# Mutating a minibinder against peptide deformylase

The target is bacterial peptide deformylase.

Target sequence: MAILKICTYPDPVLRKETVAITVFDEKLVKLTEDMAETMYDAPGIGLAAPQIGESLKLVVVSTARREDSKQEYMVMANPEIVEKEESQVDEEGCLSVPELLAMVKRYRKIKVNYQDINGEPCSMTVEDRFAVVLQHEIDHLNGILFLDHLSSLKRNLYKKKVKKWFLPR

Starting binder sequence: SNNMRQLAEPIAVEYRGRRYLGSLLEDDDGNYRAAATLNGPAYWHYIDYRREELPDAPRASEAELERLFIAALEQ

Backbone model:
Amino acid sequence: MAILKICTYPDPVLRKETVAITVFDEKLVKLTEDMAETMYDAPGIGLAAPQIGESLKLVVVSTARREDSKQEYMVMANPEIVEKEESQVDEEGCLSVPELLAMVKRYRKIKVNYQDINGEPCSMTVEDRFAVVLQHEIDHLNGILFLDHLSSLKRNLYKKKVKKWFLPR
Amino acid sequence: SNNMRQLAEPIAVEYRGRRYLGSLLEDDDGNYRAAATLNGPAYWHYIDYRREELPDAPRASEAELERLFIAALEQ
């Protein structure tokens, strides 16, 4: 059980094409356990494999009511949004986009097809805040960060902020 | 169908040696949420207030906001 390094913007791994999970074995179980531990330690409510440097279609999402419930999470392999309804606006932040909170428009209600840790097909319909979390995490699997949904002004301000972190005074 | 908006730009709050970002939000009913997070698409640390419980929320000072966000972090 390990805490994995979280990759941050502008690390190119966050934009790489991801591949589907086709082998559901003990190595995958270990990876998801490490991802969940990393998510809860951060703390965060969701974590996608690209955020820890793995270009895989894999997400873990907390189902805990409190952040100290490390055993309460879902594994979603190969998730795909198949139905989308209505809209909502809520504040988002991201472990891979530090120092940014911004308002993002998402679908309010979605239906997601995915595979569980055993590779069994699953489906769920979710809404409100959980729908925001799943859309955010699934975006990572497509190389999309929440900052991509912001106005060009806000996105460019953030890019300048990050560049300053790497420059001498 | 519920739309939140930021009442002010998020601010940094130091809490137990970690740097959080705090936000004061308003929902469609005019009620408020004070929330704080290190990062993530959502957060566990928040307190909801009815509008009348924070009558000065639209003009809250940075010091007032910090107190709200620390209270949220203690939840």

All structures and binding outcomes here are computed, not measured.

## Design 1: S1->D + R5->H + Y43->H

Binder loop residues S1 and R5 only graze the target, whereas Y43, also in a loop, hydrogen-bonds to target E91 and rests against R129. Predicted target engagement is reduced relative to the running best, the starting sequence.

H43 keeps the hydrogen bonds but loses the packing on target R129, and D1 lies near the like charge of target E86. Either could explain the decline.

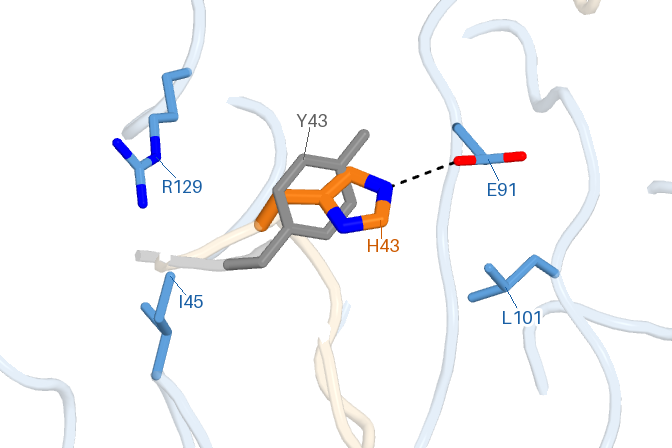
Y43->H near target E91 and R129, with the old side chain gray, the new one orange and target residues blue. These views use one predicted model apiece and draw its polar contacts as dashes; the text follows the consensus of the predictions, so the two can differ.

## Design 2: S23->M + W44->L

Binder strand residue S23 hydrogen-bonds to target E91, and loop residue W44 spreads across target Y40, P43, G44, I45, R66 and E67. Against the running best, the variant's predicted binding is judged far worse.

The complex cannot be modelled reliably. Methionine may forfeit the polar contact, and leucine may lack the reach of tryptophan.

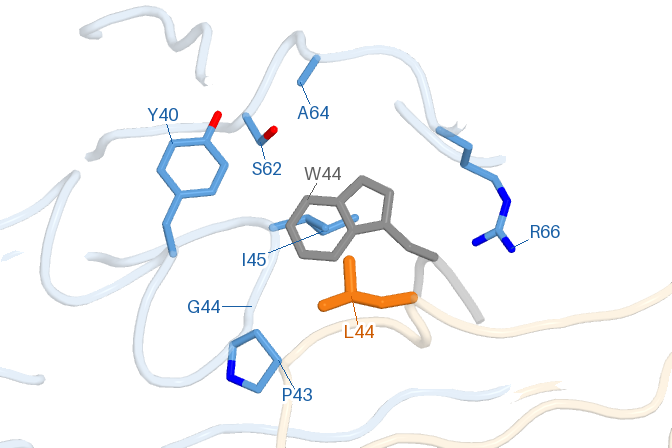
W44->L beside target Y40, P43, I45 and R66.

## Design 3: R5->I + L25->F + A42->F

Binder strand residue L25 packs against target E91. In the binder's loops, R5 brushes target M103, and A42 just reaches target I45, R129 and V133. For this variant, the expected strength of binding shrinks sharply.

No dependable binding geometry emerges. A rigid phenyl ring may fit poorly at position 25 or 42, but the effects cannot be separated.

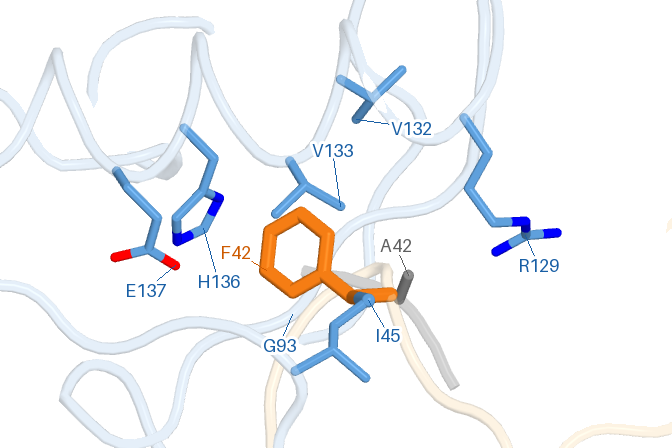
A42->F among target I45, R129, V132, V133 and H136.

## Design 4: L25->P + H45->F

Both binder positions lie in strands, with L25 against target E91 and H45 hydrogen-bonded to target E67. The predicted effect is greatly reduced engagement relative to the running best.

The binder's placement becomes uncertain. Proline lacks a backbone amide hydrogen and may disrupt its strand, while phenylalanine cannot replace the histidine's hydrogen bond.

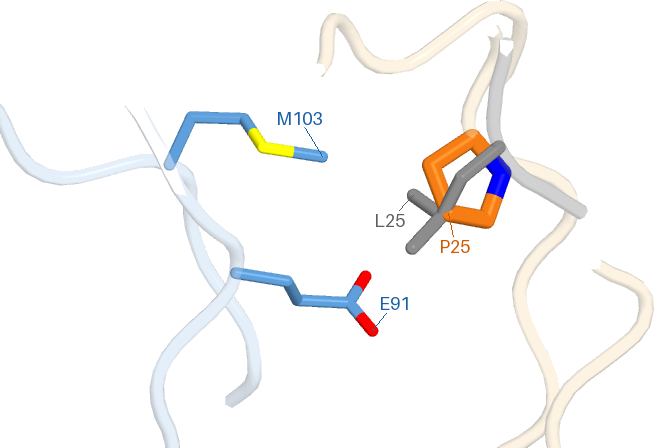
L25->P next to target E91 and M103.

## Design 5: N3->W + M4->F

In the binder's N-terminal loop, N3 and M4 both hydrogen-bond to the backbone of target V89, and M4 leans on target D90. Compared with the running best, modelled binding is worse.

F4 preserves the methionine's contacts. W3 lies against target S87, V89 and K105 but gives up the hydrogen bond, suggesting that broader packing does not repay that loss.

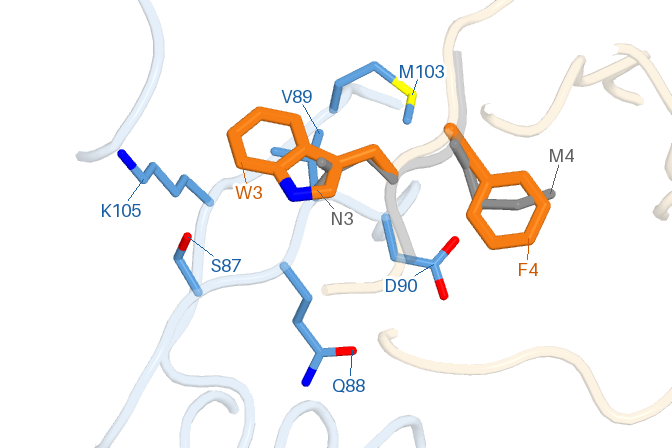
N3->W + M4->F alongside target S87, V89, D90 and K105.

## Design 6: N2->Y + L25->H

Binder loop residue N2 skims target Q88 and V89, while strand residue L25 meets target E91. With these mutations, predicted binding strength falls steeply.

There is no trustworthy model of the new contacts. Phenylalanine, proline and histidine at position 25 have all accompanied large losses, which hints that leucine matters, although none is tested alone.

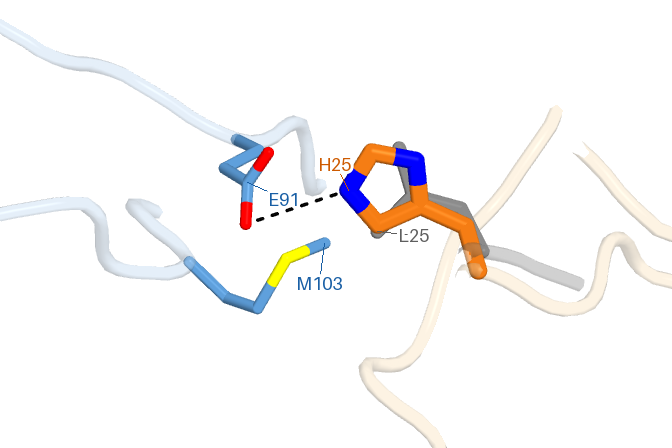
L25->H near target E91 and M103.

## Design 7: R5->Q + L21->Y

Binder R5 has only glancing contact with target M103, but strand residue L21 covers target E99, L100 and L101. Computed engagement is reduced relative to the running best.

Y21 no longer reaches target L100, and binder R19 loses its salt bridge to target E99. The larger ring may sit less well on this loop, outweighing new packing between binder Y46 and target R129.

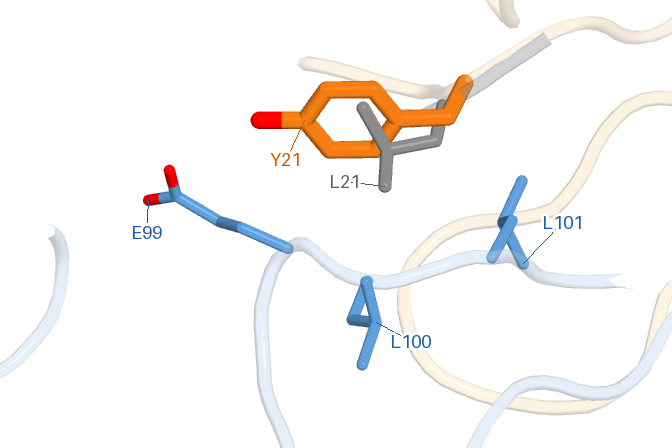
L21->Y beside target E99, L100 and L101.

## Design 8: Q6->L + W44->E

Binder loop residue Q6 hydrogen-bonds to target E91 and the L101 backbone, and touches M103. Binder W44 occupies the patch that includes target I45, R66 and E67. Set against the running best, predicted binding is judged much worse.

The model gives no reliable arrangement. Leucine's side chain cannot hydrogen-bond, and glutamate at position 44 may both lose packing and repel target E67.

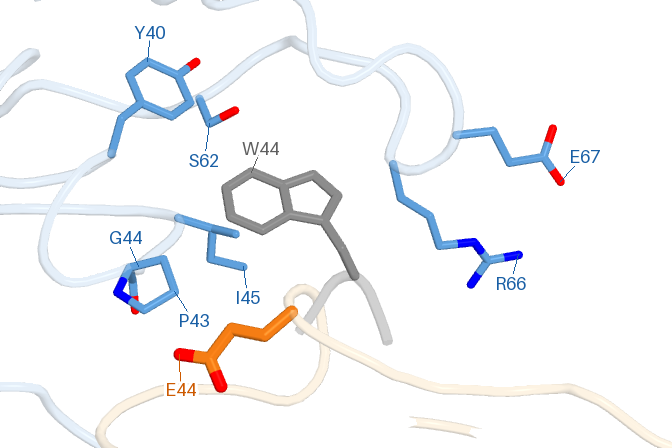
W44->E near target P43, I45, R66 and E67.

## Design 9: A42->M + Q75->S

Binder A42 scarcely reaches target I45, R129 and V133, and the C-terminal Q75 has no lasting target contact. For this variant, predicted binding strength grows, and both mutations enter the running best.

M42 packs against target I45, D90, R129, V132 and V133, while binder G40 and P41 gain backbone hydrogen bonds to target I45 and G93. Flexible methionine probably fills a largely nonpolar space that alanine leaves open. The backbone of S75 also bonds to target R66, so the credit may be shared.

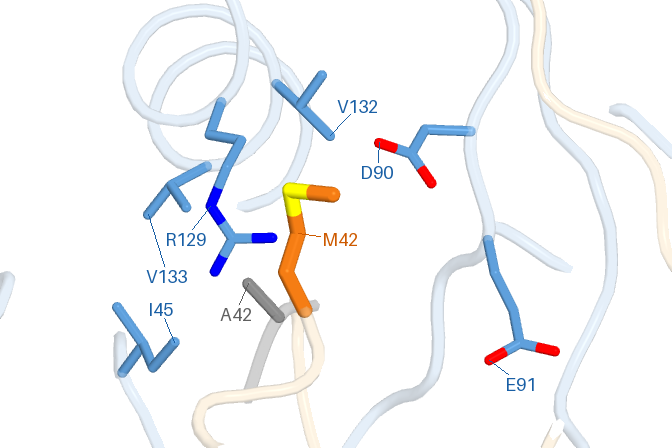
A42->M among target I45, D90, R129, V132 and V133.

## Design 10: Q6->L + M42->G + A63->E

Binder Q6 now hydrogen-bonds to target E91 and touches M103. Binder M42 nestles against target V132 and V133, and helix residue A63 makes no stable target contact. Predicted engagement is greatly reduced relative to the running best.

G42 retains only a trace of contact with target I45, L6 loses the bond to target E91, and E63 remains unengaged. The vacated space and missing hydrogen bond are the likely causes.

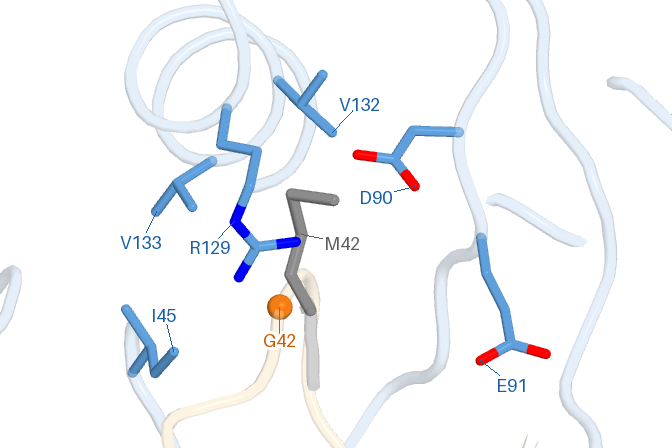
M42->G with target I45, R129, V132 and V133.

## Design 11: H45->R + Y46->D

On one binder strand, H45 hydrogen-bonds to target E67 and Y46 lightly contacts target R129. In comparison with the running best, computed binding is judged worse.

D46 forms salt bridges with target R66 and R129, but R45 brings its positive charge close to that same R66, and binder W44 loses its packing on target R66 and E67. The new bridges apparently fail to offset the disturbance around them.

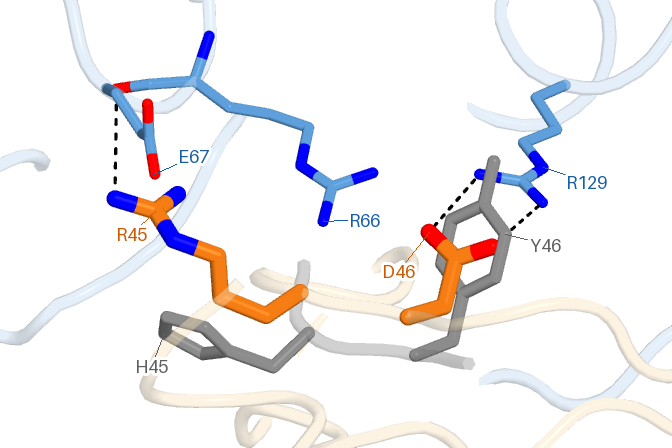
H45->R + Y46->D near target R66, E67 and R129.

## Design 12: P10->I + Y43->R

Binder loop residue P10 rests on target L101. Binder Y43 now hydrogen-bonds to target D90 and packs against D90, E91 and R129. The expected strength of binding shrinks greatly.

I10 keeps the proline's contact. R43 gains a salt bridge to target E91 but sits near target R129, and binder G40 loses its backbone bond to target I45. Repulsion between the arginines and loss of the tyrosine's contacts plausibly dominate.

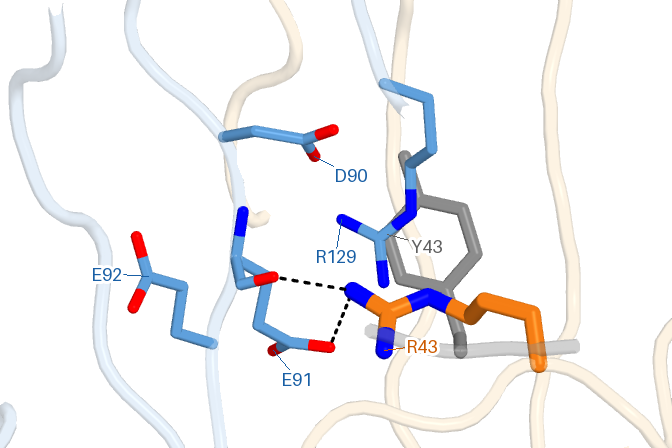
Y43->R beside target D90, E91 and R129.

## Design 13: Q6->R + L21->M + L38->I

Binder Q6 hydrogen-bonds to target E91, L21 lies against target E99 and L101, and loop residue L38 touches target P43. Predicted engagement improves relative to the running best, and all three mutations are carried forward.

R6 forms a salt bridge with target E91 and a hydrogen bond to the L101 backbone. M21 and I38 keep contact with target L101 and P43, respectively. Binder Y20 gains a hydrogen bond to target E67, although binder R19 loses its bridge to target E99. The new charge pair is a likely contributor, but it is not isolated here.

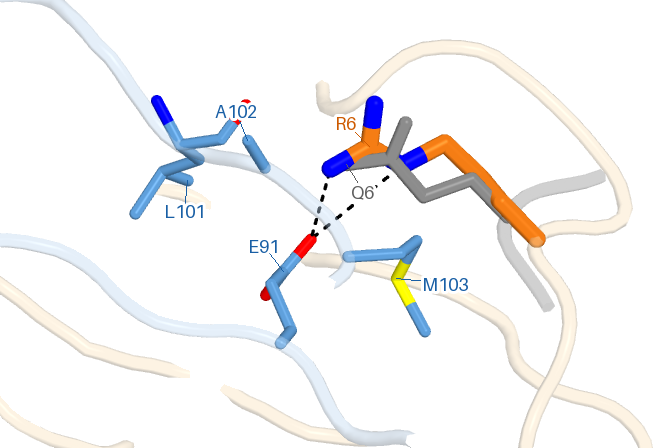
Q6->R near target E91, L101 and M103.

## Design 14: W44->R + E62->D

Binder W44 covers its broad patch and now also hydrogen-bonds to the backbone of target A64. Binder helix residue E62 has no persistent target contact. Predicted binding is judged about equivalent to that of the running best, which stays unchanged.

R44 still packs against target I45, R66 and E67, and hydrogen-bonds to target S62 and the G44 and A64 backbones. D62 stays unengaged. Arginine's length and polar tip seem to compensate for the missing ring.

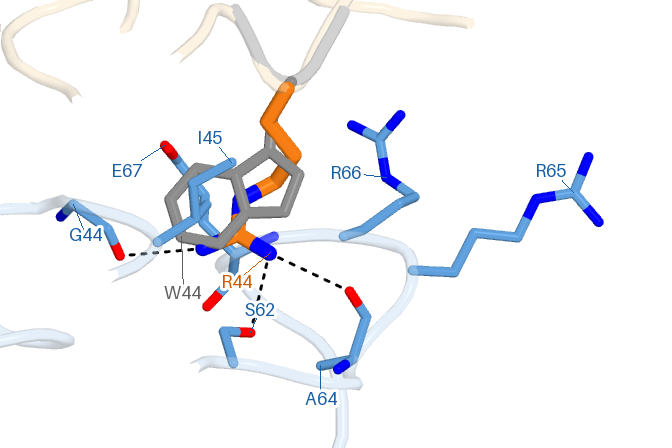
W44->R among target G44, I45, S62, A64, R66 and E67.

## Design 15: N2->S + R6->E

Binder N2 now shares a backbone hydrogen bond with target V89 and touches R108, while binder R6 pairs with target E91. For this variant, modelled binding strength drops far below that of the running best.

S2 loses steady contact. E6 packs against target E91 and M103, placing two carboxylates together. Their repulsion probably adds to the cost of loosening the N-terminus.

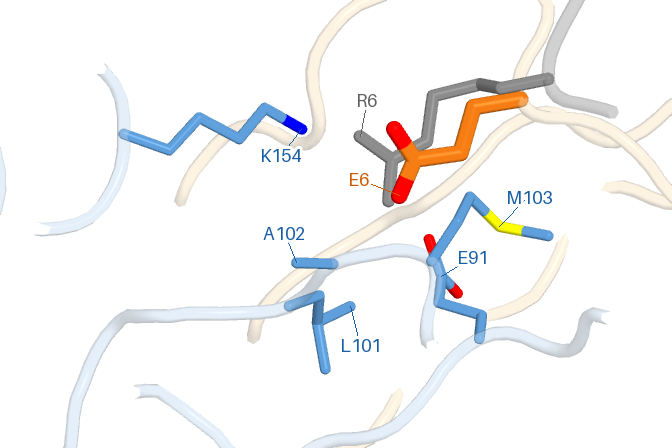
R6->E beside target E91, L101 and M103.

## Design 16: T37->V + W44->R

Binder strand residue T37 packs against target L101, and binder W44 still spans the patch around target I45 and R66. Predicted engagement is improved, and this variant becomes the running best.

V37 presents a wholly nonpolar side chain to target L101. R44 packs against target I45, R65, R66 and E67 and hydrogen-bonds to S62 and the A64 backbone. Binder N2 and N39 gain backbone bonds to target S87 and C94. Because W44->R makes little difference when paired with E62->D, the gain probably depends on valine, alone or together with arginine.

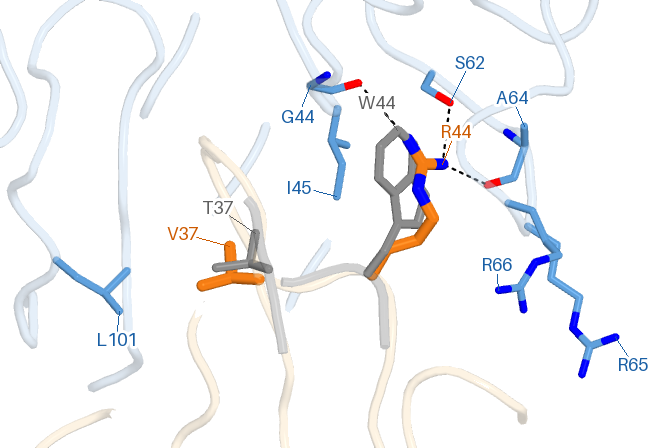
T37->V + W44->R with target I45, S62, A64, R66 and L101.

## The resulting binder

Design 16 is the overall best, with predicted binding far better than that of the starting sequence. It carries Q6->R + L21->M + T37->V + L38->I + A42->M + W44->R + Q75->S.

Final sequence: SNNMRRLAEPIAVEYRGRRYMGSLLEDDDGNYRAAAVINGPMYRHYIDYRREELPDAPRASEAELERLFIAALES

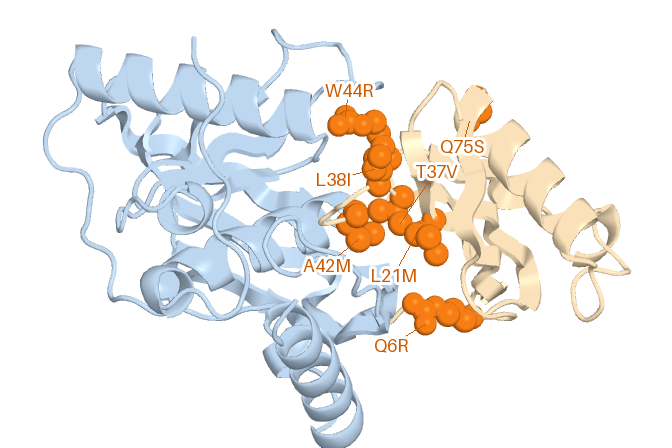
The whole final complex, with the target pale blue, the binder pale orange and side chains that differ from the start as orange spheres.

## What this target wants from a binder

The predictions favor an interface centered on binder loop residues 38 to 44, which make backbone hydrogen bonds to target I45, G93 and C94. Position 42 appears to suit a flexible hydrophobic side chain, such as methionine, against target V132 and V133. Tyrosine at 43 offers packing and hydrogen bonding near target D90 and R129. Position 44 accepts tryptophan or arginine, both long enough to span target I45, R66 and E67, and histidine at 45 supplies a hydrogen bond to target E67.

Elsewhere, the favored designs keep hydrogen bonds between binder positions 2 to 4 and target V89. They offer target E91 a donor at position 6, preferably arginine, and serine at 23. Nonpolar, nonaromatic side chains at 21, 25 and 37 cover target L101 and M103.

The predictions disfavor acidic residues at 6 or 44, arginine at 43 or 45 beside the target's own arginines, glycine or phenylalanine at 42, and the tested replacements of binder L25. These preferences are inferred from mutations made in combination. Across them, a new salt bridge appears most useful when it brings no like charges together and leaves neighboring packing largely intact.